Client: What is the target, and where does the binder sit?

Consultant: It is a colicin immunity protein from Pseudomonadota, possibly a single domain of it. The binder, a nanobody, covers a mostly helical surface and its adjoining loops. All structures and outcomes here are computed, not measured.

Client: The target sequence is: MSVQLILFAKSYVSGRISADIFSEAYMELWKIERDNCFLNKDGKILSESLFSIFCLADMYNGEDDKEDYEFDADLLLRKVGEIISNSGF

The starting nanobody, our baseline, is: EVQLVESGGGLVQPGGSLRLSCAASGFTISRSWMSWVRQAPGKGLEWIGRITRRDTEGYNPSLQSLVTISRDNSKNTLYLQMNSLRAEDTATYYCAREVVIDGEIEDYWGQGTTVTVSS

In silico complex, binder last:
Amino acid sequence: MSVQLILFAKSYVSGRISADIFSEAYMELWKIERDNCFLNKDGKILSESLFSIFCLADMYNGEDDKEDYEFDADLLLRKVGEIISNSGF
Amino acid sequence: EVQLVESGGGLVQPGGSLRLSCAASGFTISRSWMSWVRQAPGKGLEWIGRITRRDTEGYNPSLQSLVTISRDNSKNTLYLQMNSLRAEDTATYYCAREVVIDGEIEDYWGQGTTVTVSS
């Protein structure tokens, strides 16, 4: 079931959805997978990759009040793409 | 200067529990995502878990039942609670911070604290 999260992240990296939509939806879907204990069935690499993407989404801010330590859309897209590429999924 | 200092390691018997601390200076842990990793002798790094700035925790699935990450923002300190320790948990344990500086993600690591599980 957690494979759907990585597929969703791939869809984002291909430019099908905005950083705003992705970050909000991904974090909620990750929590749903956690609460249903589906994350426990993932291998170590996939599990670490999926939570790294969660952490990136958590640091994203698309608003005018973005702080320097937060991510803009360009950084979020680049870093999510790097995680997917390095994960081999 | 950003510094992370792990402590609380030592010798513990199998089945025992141990609480590791990571004192942070030079930054505020409440604005960061903080991780624990470990390295057993002769092995590669193994991710234990991470806590986000908003207190969402994610764990290595093989360790999830044995470990809990928490933090005390008033002491700027990250914690790792480990229970039901086994010989295979013998390792050097590191805390790490990942943060955006000038549009790039930078990693900061402590020197580690060593845990030995032996009867």

Numbering is sequential, not by an antibody scheme, and every substitution is in the binder. The first mutant changes threonine 56 to leucine and glycine 58 to glutamate, in CDR2. Thr56 rests against target Trp30, Phe51 and Phe54, while Gly58 grazes the first two. Is the interaction likely to be reinforced?

Consultant: No, it is predicted to be undermined, with no reliable placement on the target. Larger side chains may crowd this aromatic patch.

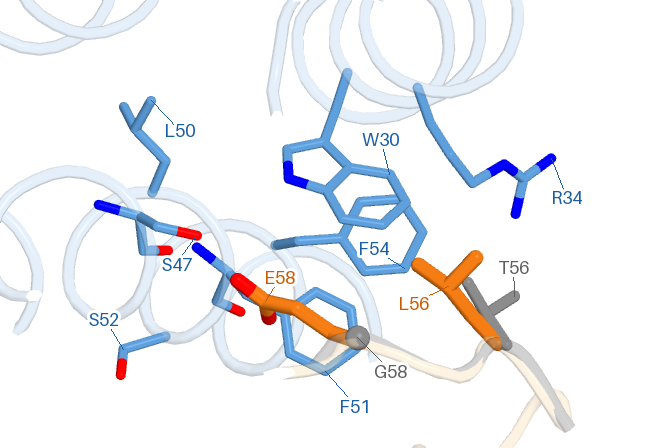
Threonine 56 to leucine and glycine 58 to glutamate, overlaid on the baseline pose (old gray, new orange), with target residues including Trp30, Phe51 and Phe54 in blue. Here and below, any dashes link polar atoms that lie close in one sampled model; the text follows the consensus of the predictions, so the two can differ.

Client: Binder Arg54 forms a salt bridge with target Asp58, and Ile105 in CDR3 touches target Phe71 and Lys79. Does changing arginine 54 to isoleucine and isoleucine 105 to histidine make it stickier?

Consultant: No, less sticky by prediction. The pose is uncertain, but losing the salt bridge plausibly contributes.

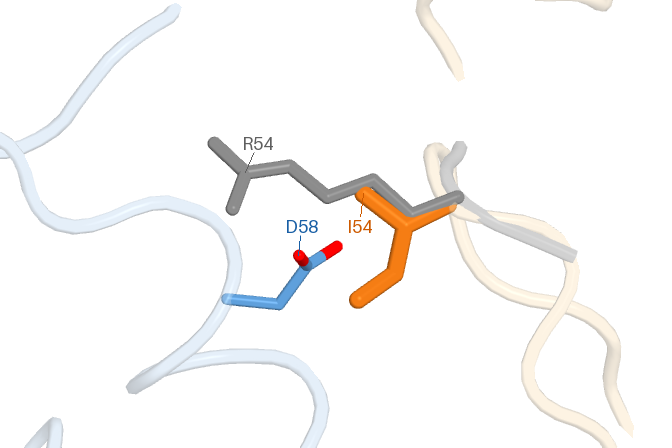
Arginine 54 to isoleucine, beside target Asp58.

Client: Suppose I change arginine 50 to histidine and isoleucine 105 to tyrosine. Arg50, in CDR2, lies against target Phe51 and hydrogen-bonds to Ser52. What happens to binding?

Consultant: Predicted binding decreases sharply, and no dependable pose emerges. Histidine may lack arginine's reach, though the tyrosine could also interfere.

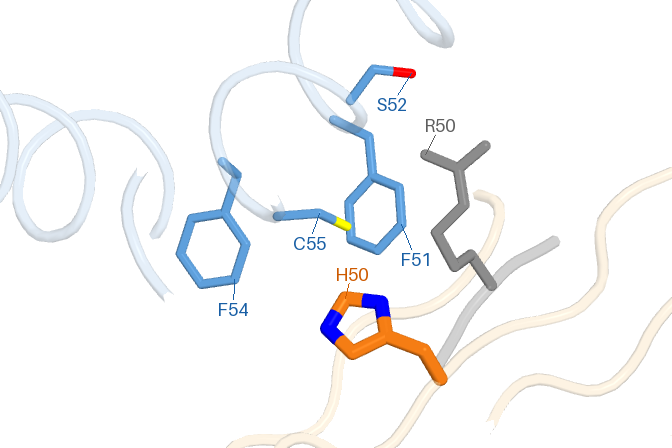
Arginine 50 to histidine, near target Phe51 and Ser52.

Client: Binder Ser32, in CDR1, has no stable contact, and Glu104, in CDR3, pairs with target Arg78. Would serine 32 to leucine with glutamate 104 to aspartate compromise the hold?

Consultant: Unlikely; the predicted hold tightens greatly, and this becomes the baseline. Leu32 brushes target Met59, and Asp104 pairs with target Lys79, despite the like charge of target Glu82 nearby. Binder Arg54 gains a hydrogen bond to the backbone of target Asp58. The shorter acid or the added hydrophobic bulk may seat the loops better, but their effects cannot be separated.

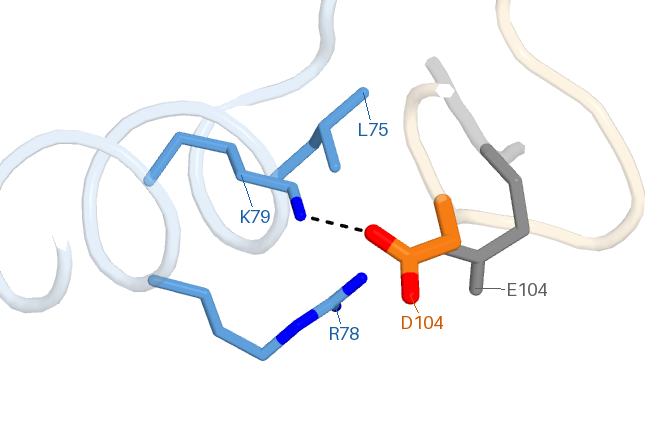
Glutamate 104 to aspartate, near target Leu75, Arg78 and Lys79.

Client: Binder Arg31 leans on target Tyr69, while Arg53 forms salt bridges with target Asp58 and Glu70. Would arginine 31 to leucine with arginine 53 to histidine hurt how it sticks?

Consultant: Yes, it's predicted to hurt badly. Leu31 only skims target Met59 and Tyr69. His53 touches target Asp58 and Met59 but makes neither salt bridge, suggesting that this acidic patch needs a long, positive side chain.

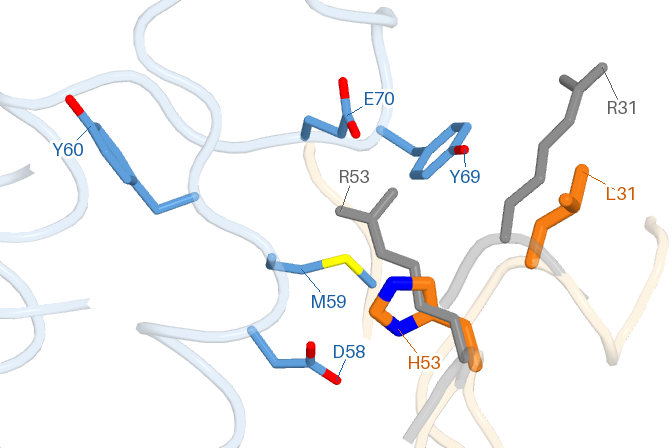
Arginine 53 to histidine and arginine 31 to leucine, near target Asp58, Tyr69 and Glu70.

Client: Back at target Trp30 and Phe51, are threonine 56 to valine and glycine 58 to alanine likely to reinforce the interaction?

Consultant: No, they are expected to undermine it. Val56 keeps threonine's contacts and Ala58 settles against both rings, so contacts don't explain the loss. Perhaps the loop needs glycine's backbone freedom.

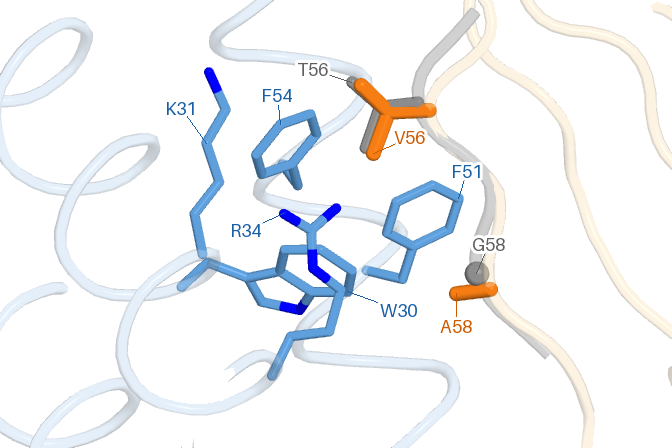
Threonine 56 to valine and glycine 58 to alanine, near target Trp30, Phe51 and Phe54.

Client: Binder Glu57 grazes target Trp30 and Phe51, and the backbone of Gly103 hydrogen-bonds to target Arg78. Do glutamate 57 to leucine and glycine 103 to phenylalanine make it stickier?

Consultant: No, it is modelled as far less sticky. Both positions keep their contacts, while binder Arg50 loses touch with target Cys55. That hardly explains so large a drop.

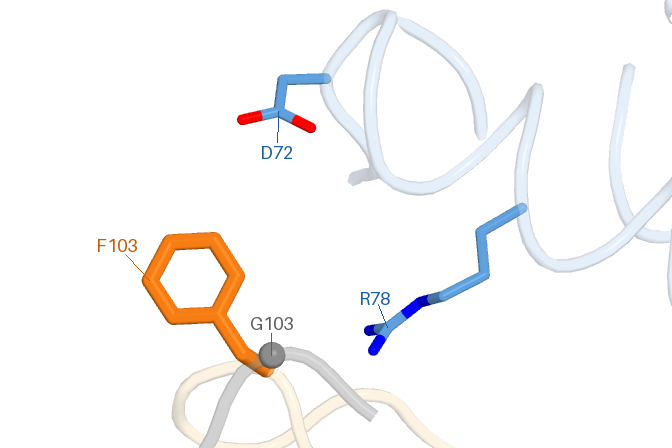
Glycine 103 to phenylalanine, near target Asp72 and Arg78.

Client: In this baseline, binder Arg50 pairs with target Glu48 and contacts Phe51, Ser52 and Cys55; binder Ile105 still meets target Phe71 and Lys79. What happens with arginine 50 to phenylalanine and isoleucine 105 to glycine?

Consultant: Predicted binding falls steeply, leaving no credible pose. Phenylalanine cannot supply arginine's salt bridge or hydrogen bond, which probably contributes.

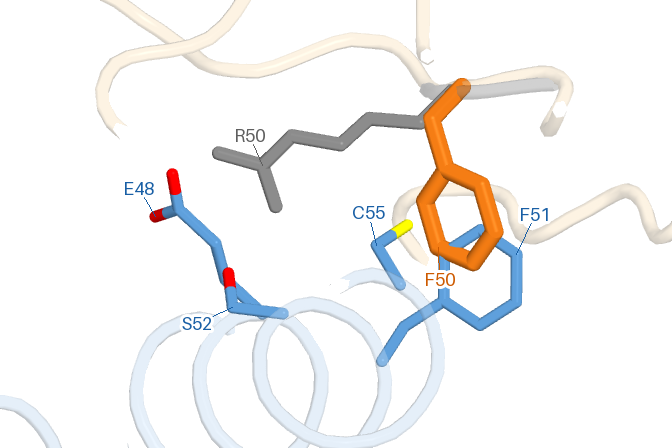
Arginine 50 to phenylalanine, overlaid on the baseline pose near target Glu48, Phe51 and Ser52.

Client: Binder Trp33, in CDR1, covers target Cys55, Leu56, Met59 and Phe71, and binder Thr56 sits on the aromatic patch. Would tryptophan 33 to tyrosine with threonine 56 to glycine compromise the hold?

Consultant: Yes, the prediction has it severely compromised. The placement is unresolved, but shrinking both side chains may leave hydrophobic surface uncovered.

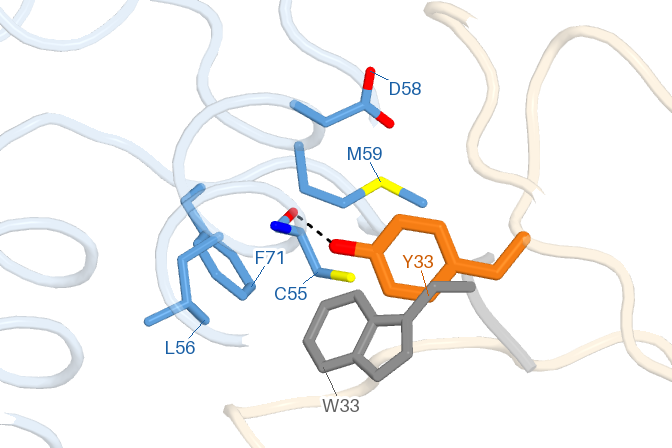
Tryptophan 33 to tyrosine, near target Cys55, Leu56, Met59 and Phe71.

Client: Binder Arg54 engages the side chain and backbone of target Asp58, while Tyr59 just reaches target Ser47. Would arginine 54 to lysine with tyrosine 59 to aspartate hurt?

Consultant: Yes, it's predicted to hurt greatly, with no trustworthy pose. Lysine keeps the charge but may miss arginine's hydrogen-bond geometry, and the aspartate could disturb CDR2.

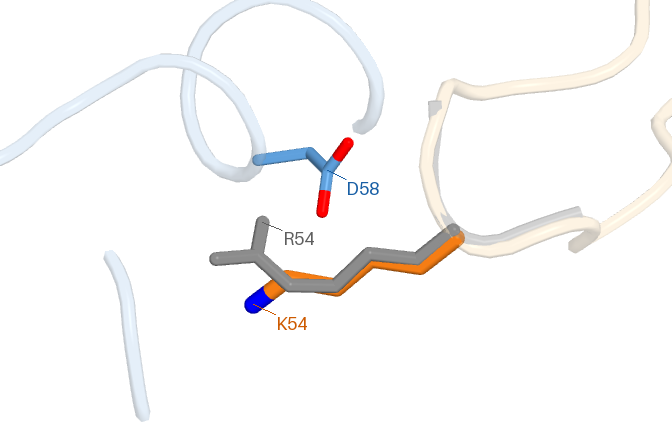
Arginine 54 to lysine, beside target Asp58.

Client: Are arginine 31 to methionine, beside target Tyr69, and tryptophan 33 to leucine, over the hydrophobic patch around target Met59, likely to reinforce the interaction?

Consultant: No, the computed interaction is much weaker. Met31 still meets target Tyr69, but Leu33 reaches only target Cys55, and binder Arg50 loses its salt bridge. Leucine seems too small to replace the broad indole ring.

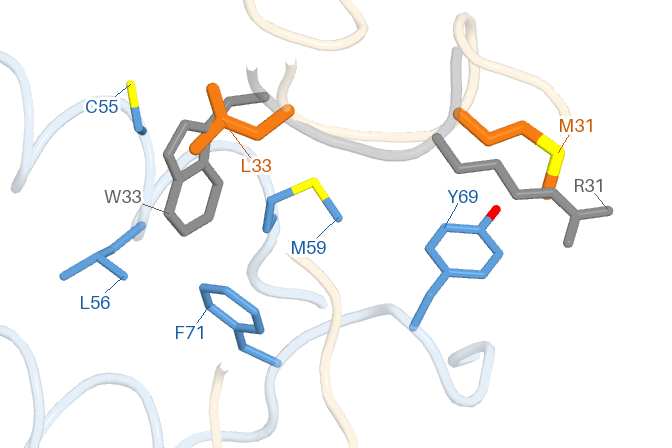
Tryptophan 33 to leucine and arginine 31 to methionine, near target Cys55, Met59 and Tyr69.

Client: Binder Arg50 pairs with target Glu48, and Arg53 with target Asp58 and Glu70. Do arginine 50 to glutamine and arginine 53 to histidine make it stickier?

Consultant: No, far less sticky is the prediction, and the pose is unclear. Largely neutral replacements presumably leave those acids without partners.

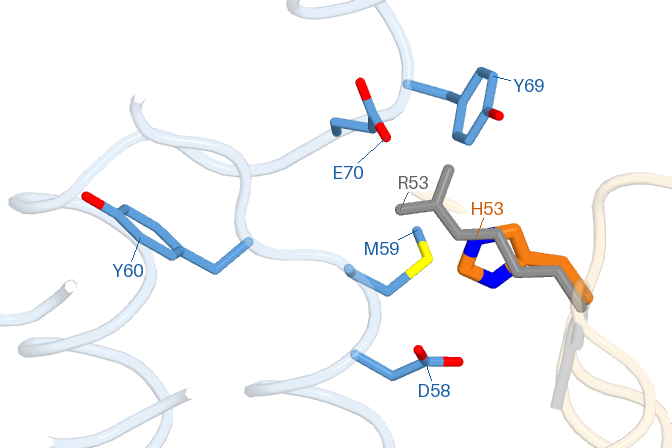
Arginine 53 to histidine, near target Asp58, Met59 and Glu70.

Client: Suppose I change arginine 31 to valine and threonine 56 to valine. The old residues touch target Tyr69 and the aromatic patch, respectively. What happens to binding?

Consultant: Predicted binding increases, making this the baseline. Both valines keep the same partners, and compact nonpolar groups may suit those rings. Since Val56 also appears in the poorer mutant with Ala58, its own contribution is uncertain.

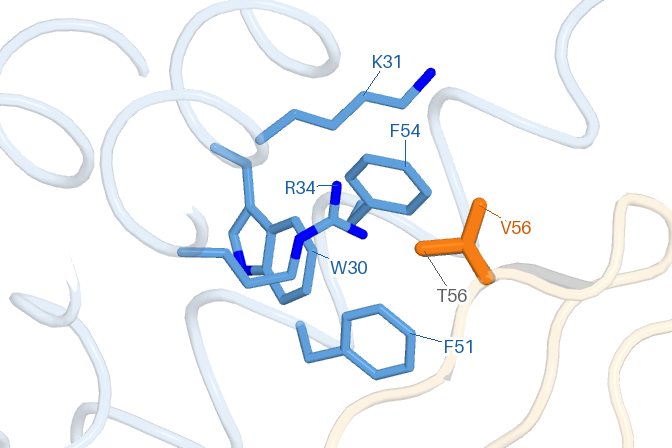
Threonine 56 to valine, near target Trp30, Phe51 and Phe54.

Client: Binder Arg53 still bridges target Asp58 and Glu70, and Val100, in CDR3, nestles against target Phe71 and Leu75. Would arginine 53 to histidine with valine 100 to alanine compromise the hold?

Consultant: Yes, the expected hold is far looser, without a convincing pose. Lost charge pairing and reduced hydrophobic bulk could both matter.

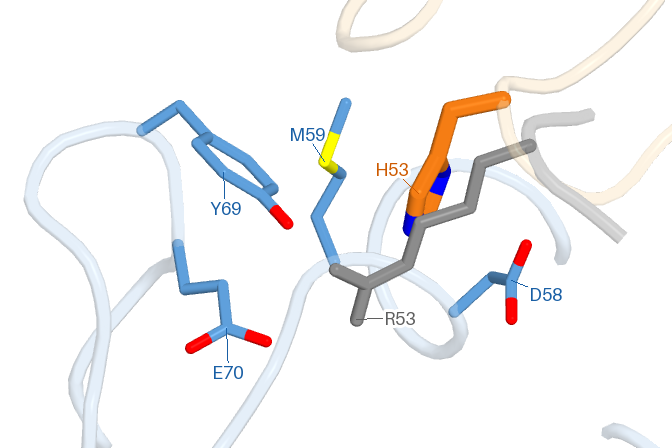
Arginine 53 to histidine, near target Asp58, Tyr69 and Glu70.

Client: With binder Arg50 reaching target Glu48 and Ser52, and binder Ile105 against target Phe71 and Lys79, would arginine 50 to tyrosine and isoleucine 105 to valine hurt?

Consultant: Yes, they're predicted to hurt a lot, and the placement is doubtful. Valine is a conservative change, so losing arginine's polar contacts seems the likelier cause.

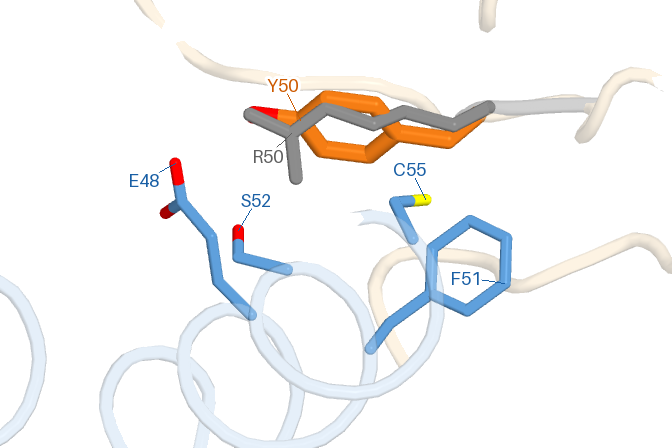
Arginine 50 to tyrosine, near target Glu48, Phe51 and Ser52.

Client: Are arginine 50 to lysine and arginine 53 to histidine likely to reinforce the interaction, where the arginines engage target Glu48, Ser52, Asp58 and Glu70?

Consultant: No, it is predicted to be greatly undermined. Lys50 stays against target Phe51 and Cys55 but misses Glu48 and Ser52. His53 hydrogen-bonds to target Asp58 but forms no salt bridge. Charge alone may not suffice at position 50, though His53 could account for the drop.

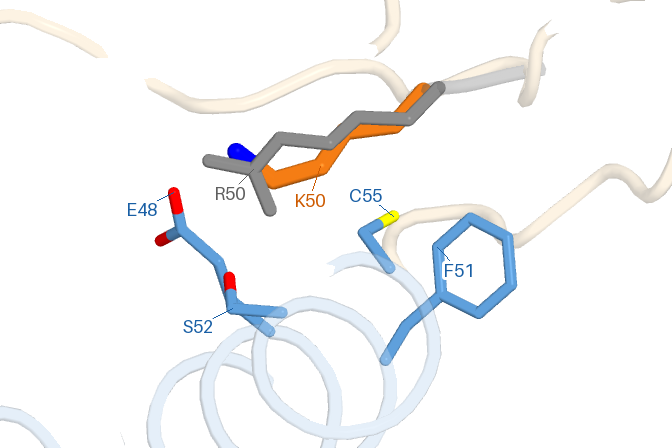
Arginine 50 to lysine, near target Glu48, Phe51, Ser52 and Cys55.

Client: Binder Arg54 grips target Asp58, and the Gly103 backbone bonds to target Arg78. Do arginine 54 to alanine and glycine 103 to asparagine make it stickier?

Consultant: No, it is computed to be much less sticky. Asn103 keeps the backbone bond, but Ala54 scarcely reaches target Asp58, and salt bridges to target Lys44 and Glu48 also vanish. Removing the arginine may loosen the wider interface.

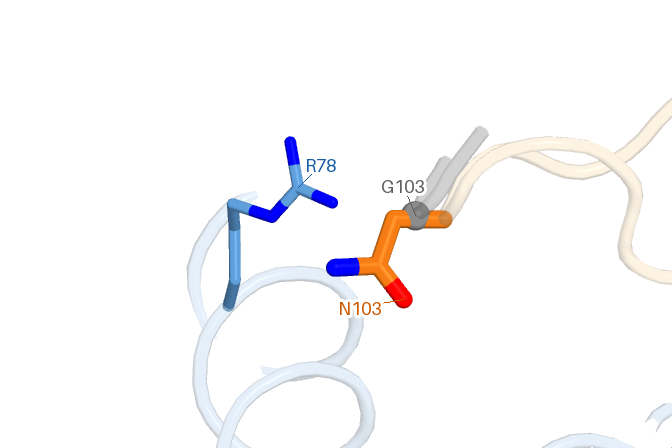
Glycine 103 to asparagine, beside target Arg78.

Client: Suppose I change threonine 52 to glutamate and arginine 54 to lysine. Thr52 lies against target Phe51 and Phe54, while Arg54 pairs with target Asp58. What happens to binding?

Consultant: Modelled binding decreases sharply, with no settled pose. A charged glutamate probably fits poorly against those rings, and lysine may not reproduce arginine's bonds.

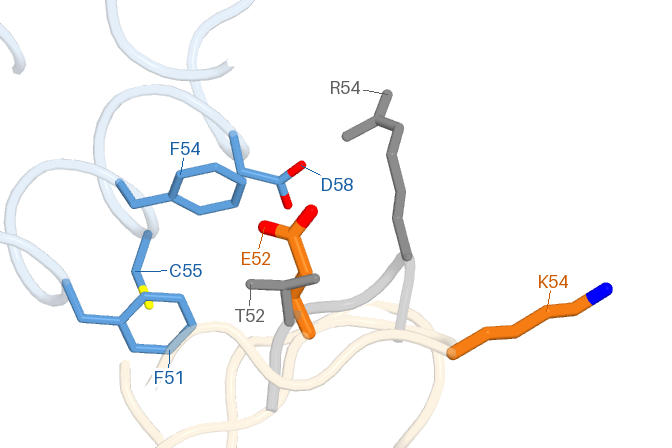
Threonine 52 to glutamate and arginine 54 to lysine, overlaid on the baseline pose near target Phe51, Phe54 and Asp58.

Client: Would glycine 103 to alanine with isoleucine 105 to aspartate compromise the hold? Gly103 meets target Arg78, and Ile105 meets target Phe71 and Lys79.

Consultant: Unlikely; the predicted hold stays about the same, and the baseline stands. Neither new residue makes a lasting contact. Binder Val100 leaves target Phe71 and Leu75 but gains a backbone hydrogen bond to Lys79, while binder Ile101 reaches target Tyr69. CDR3 apparently rearranges and compensates.

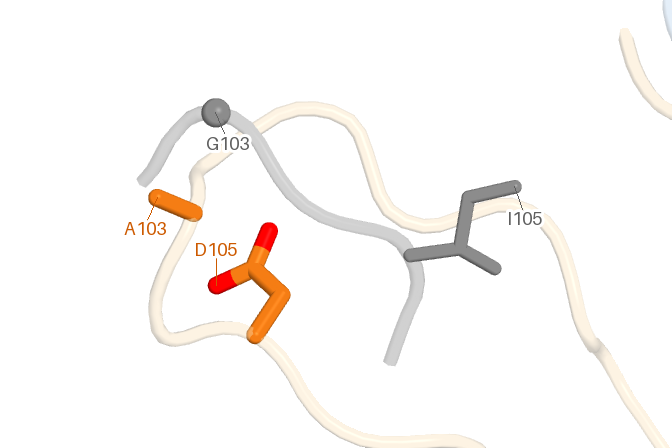
Isoleucine 105 to aspartate and glycine 103 to alanine, with the baseline overlaid on the mutant's pose and no target residue near enough to draw.

Client: Which design is best overall?

Consultant: The one combining serine 32 to leucine, glutamate 104 to aspartate, arginine 31 to valine and threonine 56 to valine. It is predicted to bind far better than the start, with a confidently modelled interface.

Its sequence is: EVQLVESGGGLVQPGGSLRLSCAASGFTISVLWMSWVRQAPGKGLEWIGRITRRDVEGYNPSLQSLVTISRDNSKNTLYLQMNSLRAEDTATYYCAREVVIDGDIEDYWGQGTTVTVSS

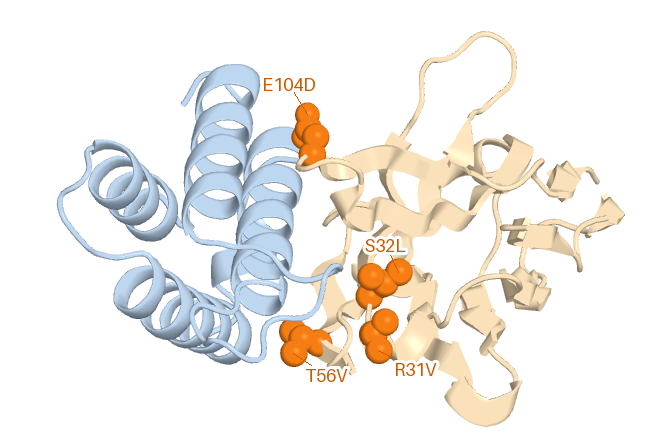
The whole final complex, with the target pale blue, the binder pale orange and side chains differing from the start as orange spheres.

Client: So what does this target want from a binder?

Consultant: The predictions favor arginines at binder positions 50, 53 and 54, facing target Glu48, Asp58 and Glu70, and tryptophan at 33, covering the patch around target Met59. They favor compact side chains, binder Thr52 and Val56, against target Phe51 and Phe54, and nonpolar Val31 and Leu32 against target Tyr69. In CDR3, Asp104 complements target Arg78 and Lys79, while the hydrophobic contacts of binder Val100 and Ile105 appear replaceable.

They argue against replacing those arginines, even with lysine, shrinking binder Trp33, or adding bulk or negative charge beside the aromatic patch, including at binder Gly58. Because every mutant carries two substitutions, each single-position preference remains an inference.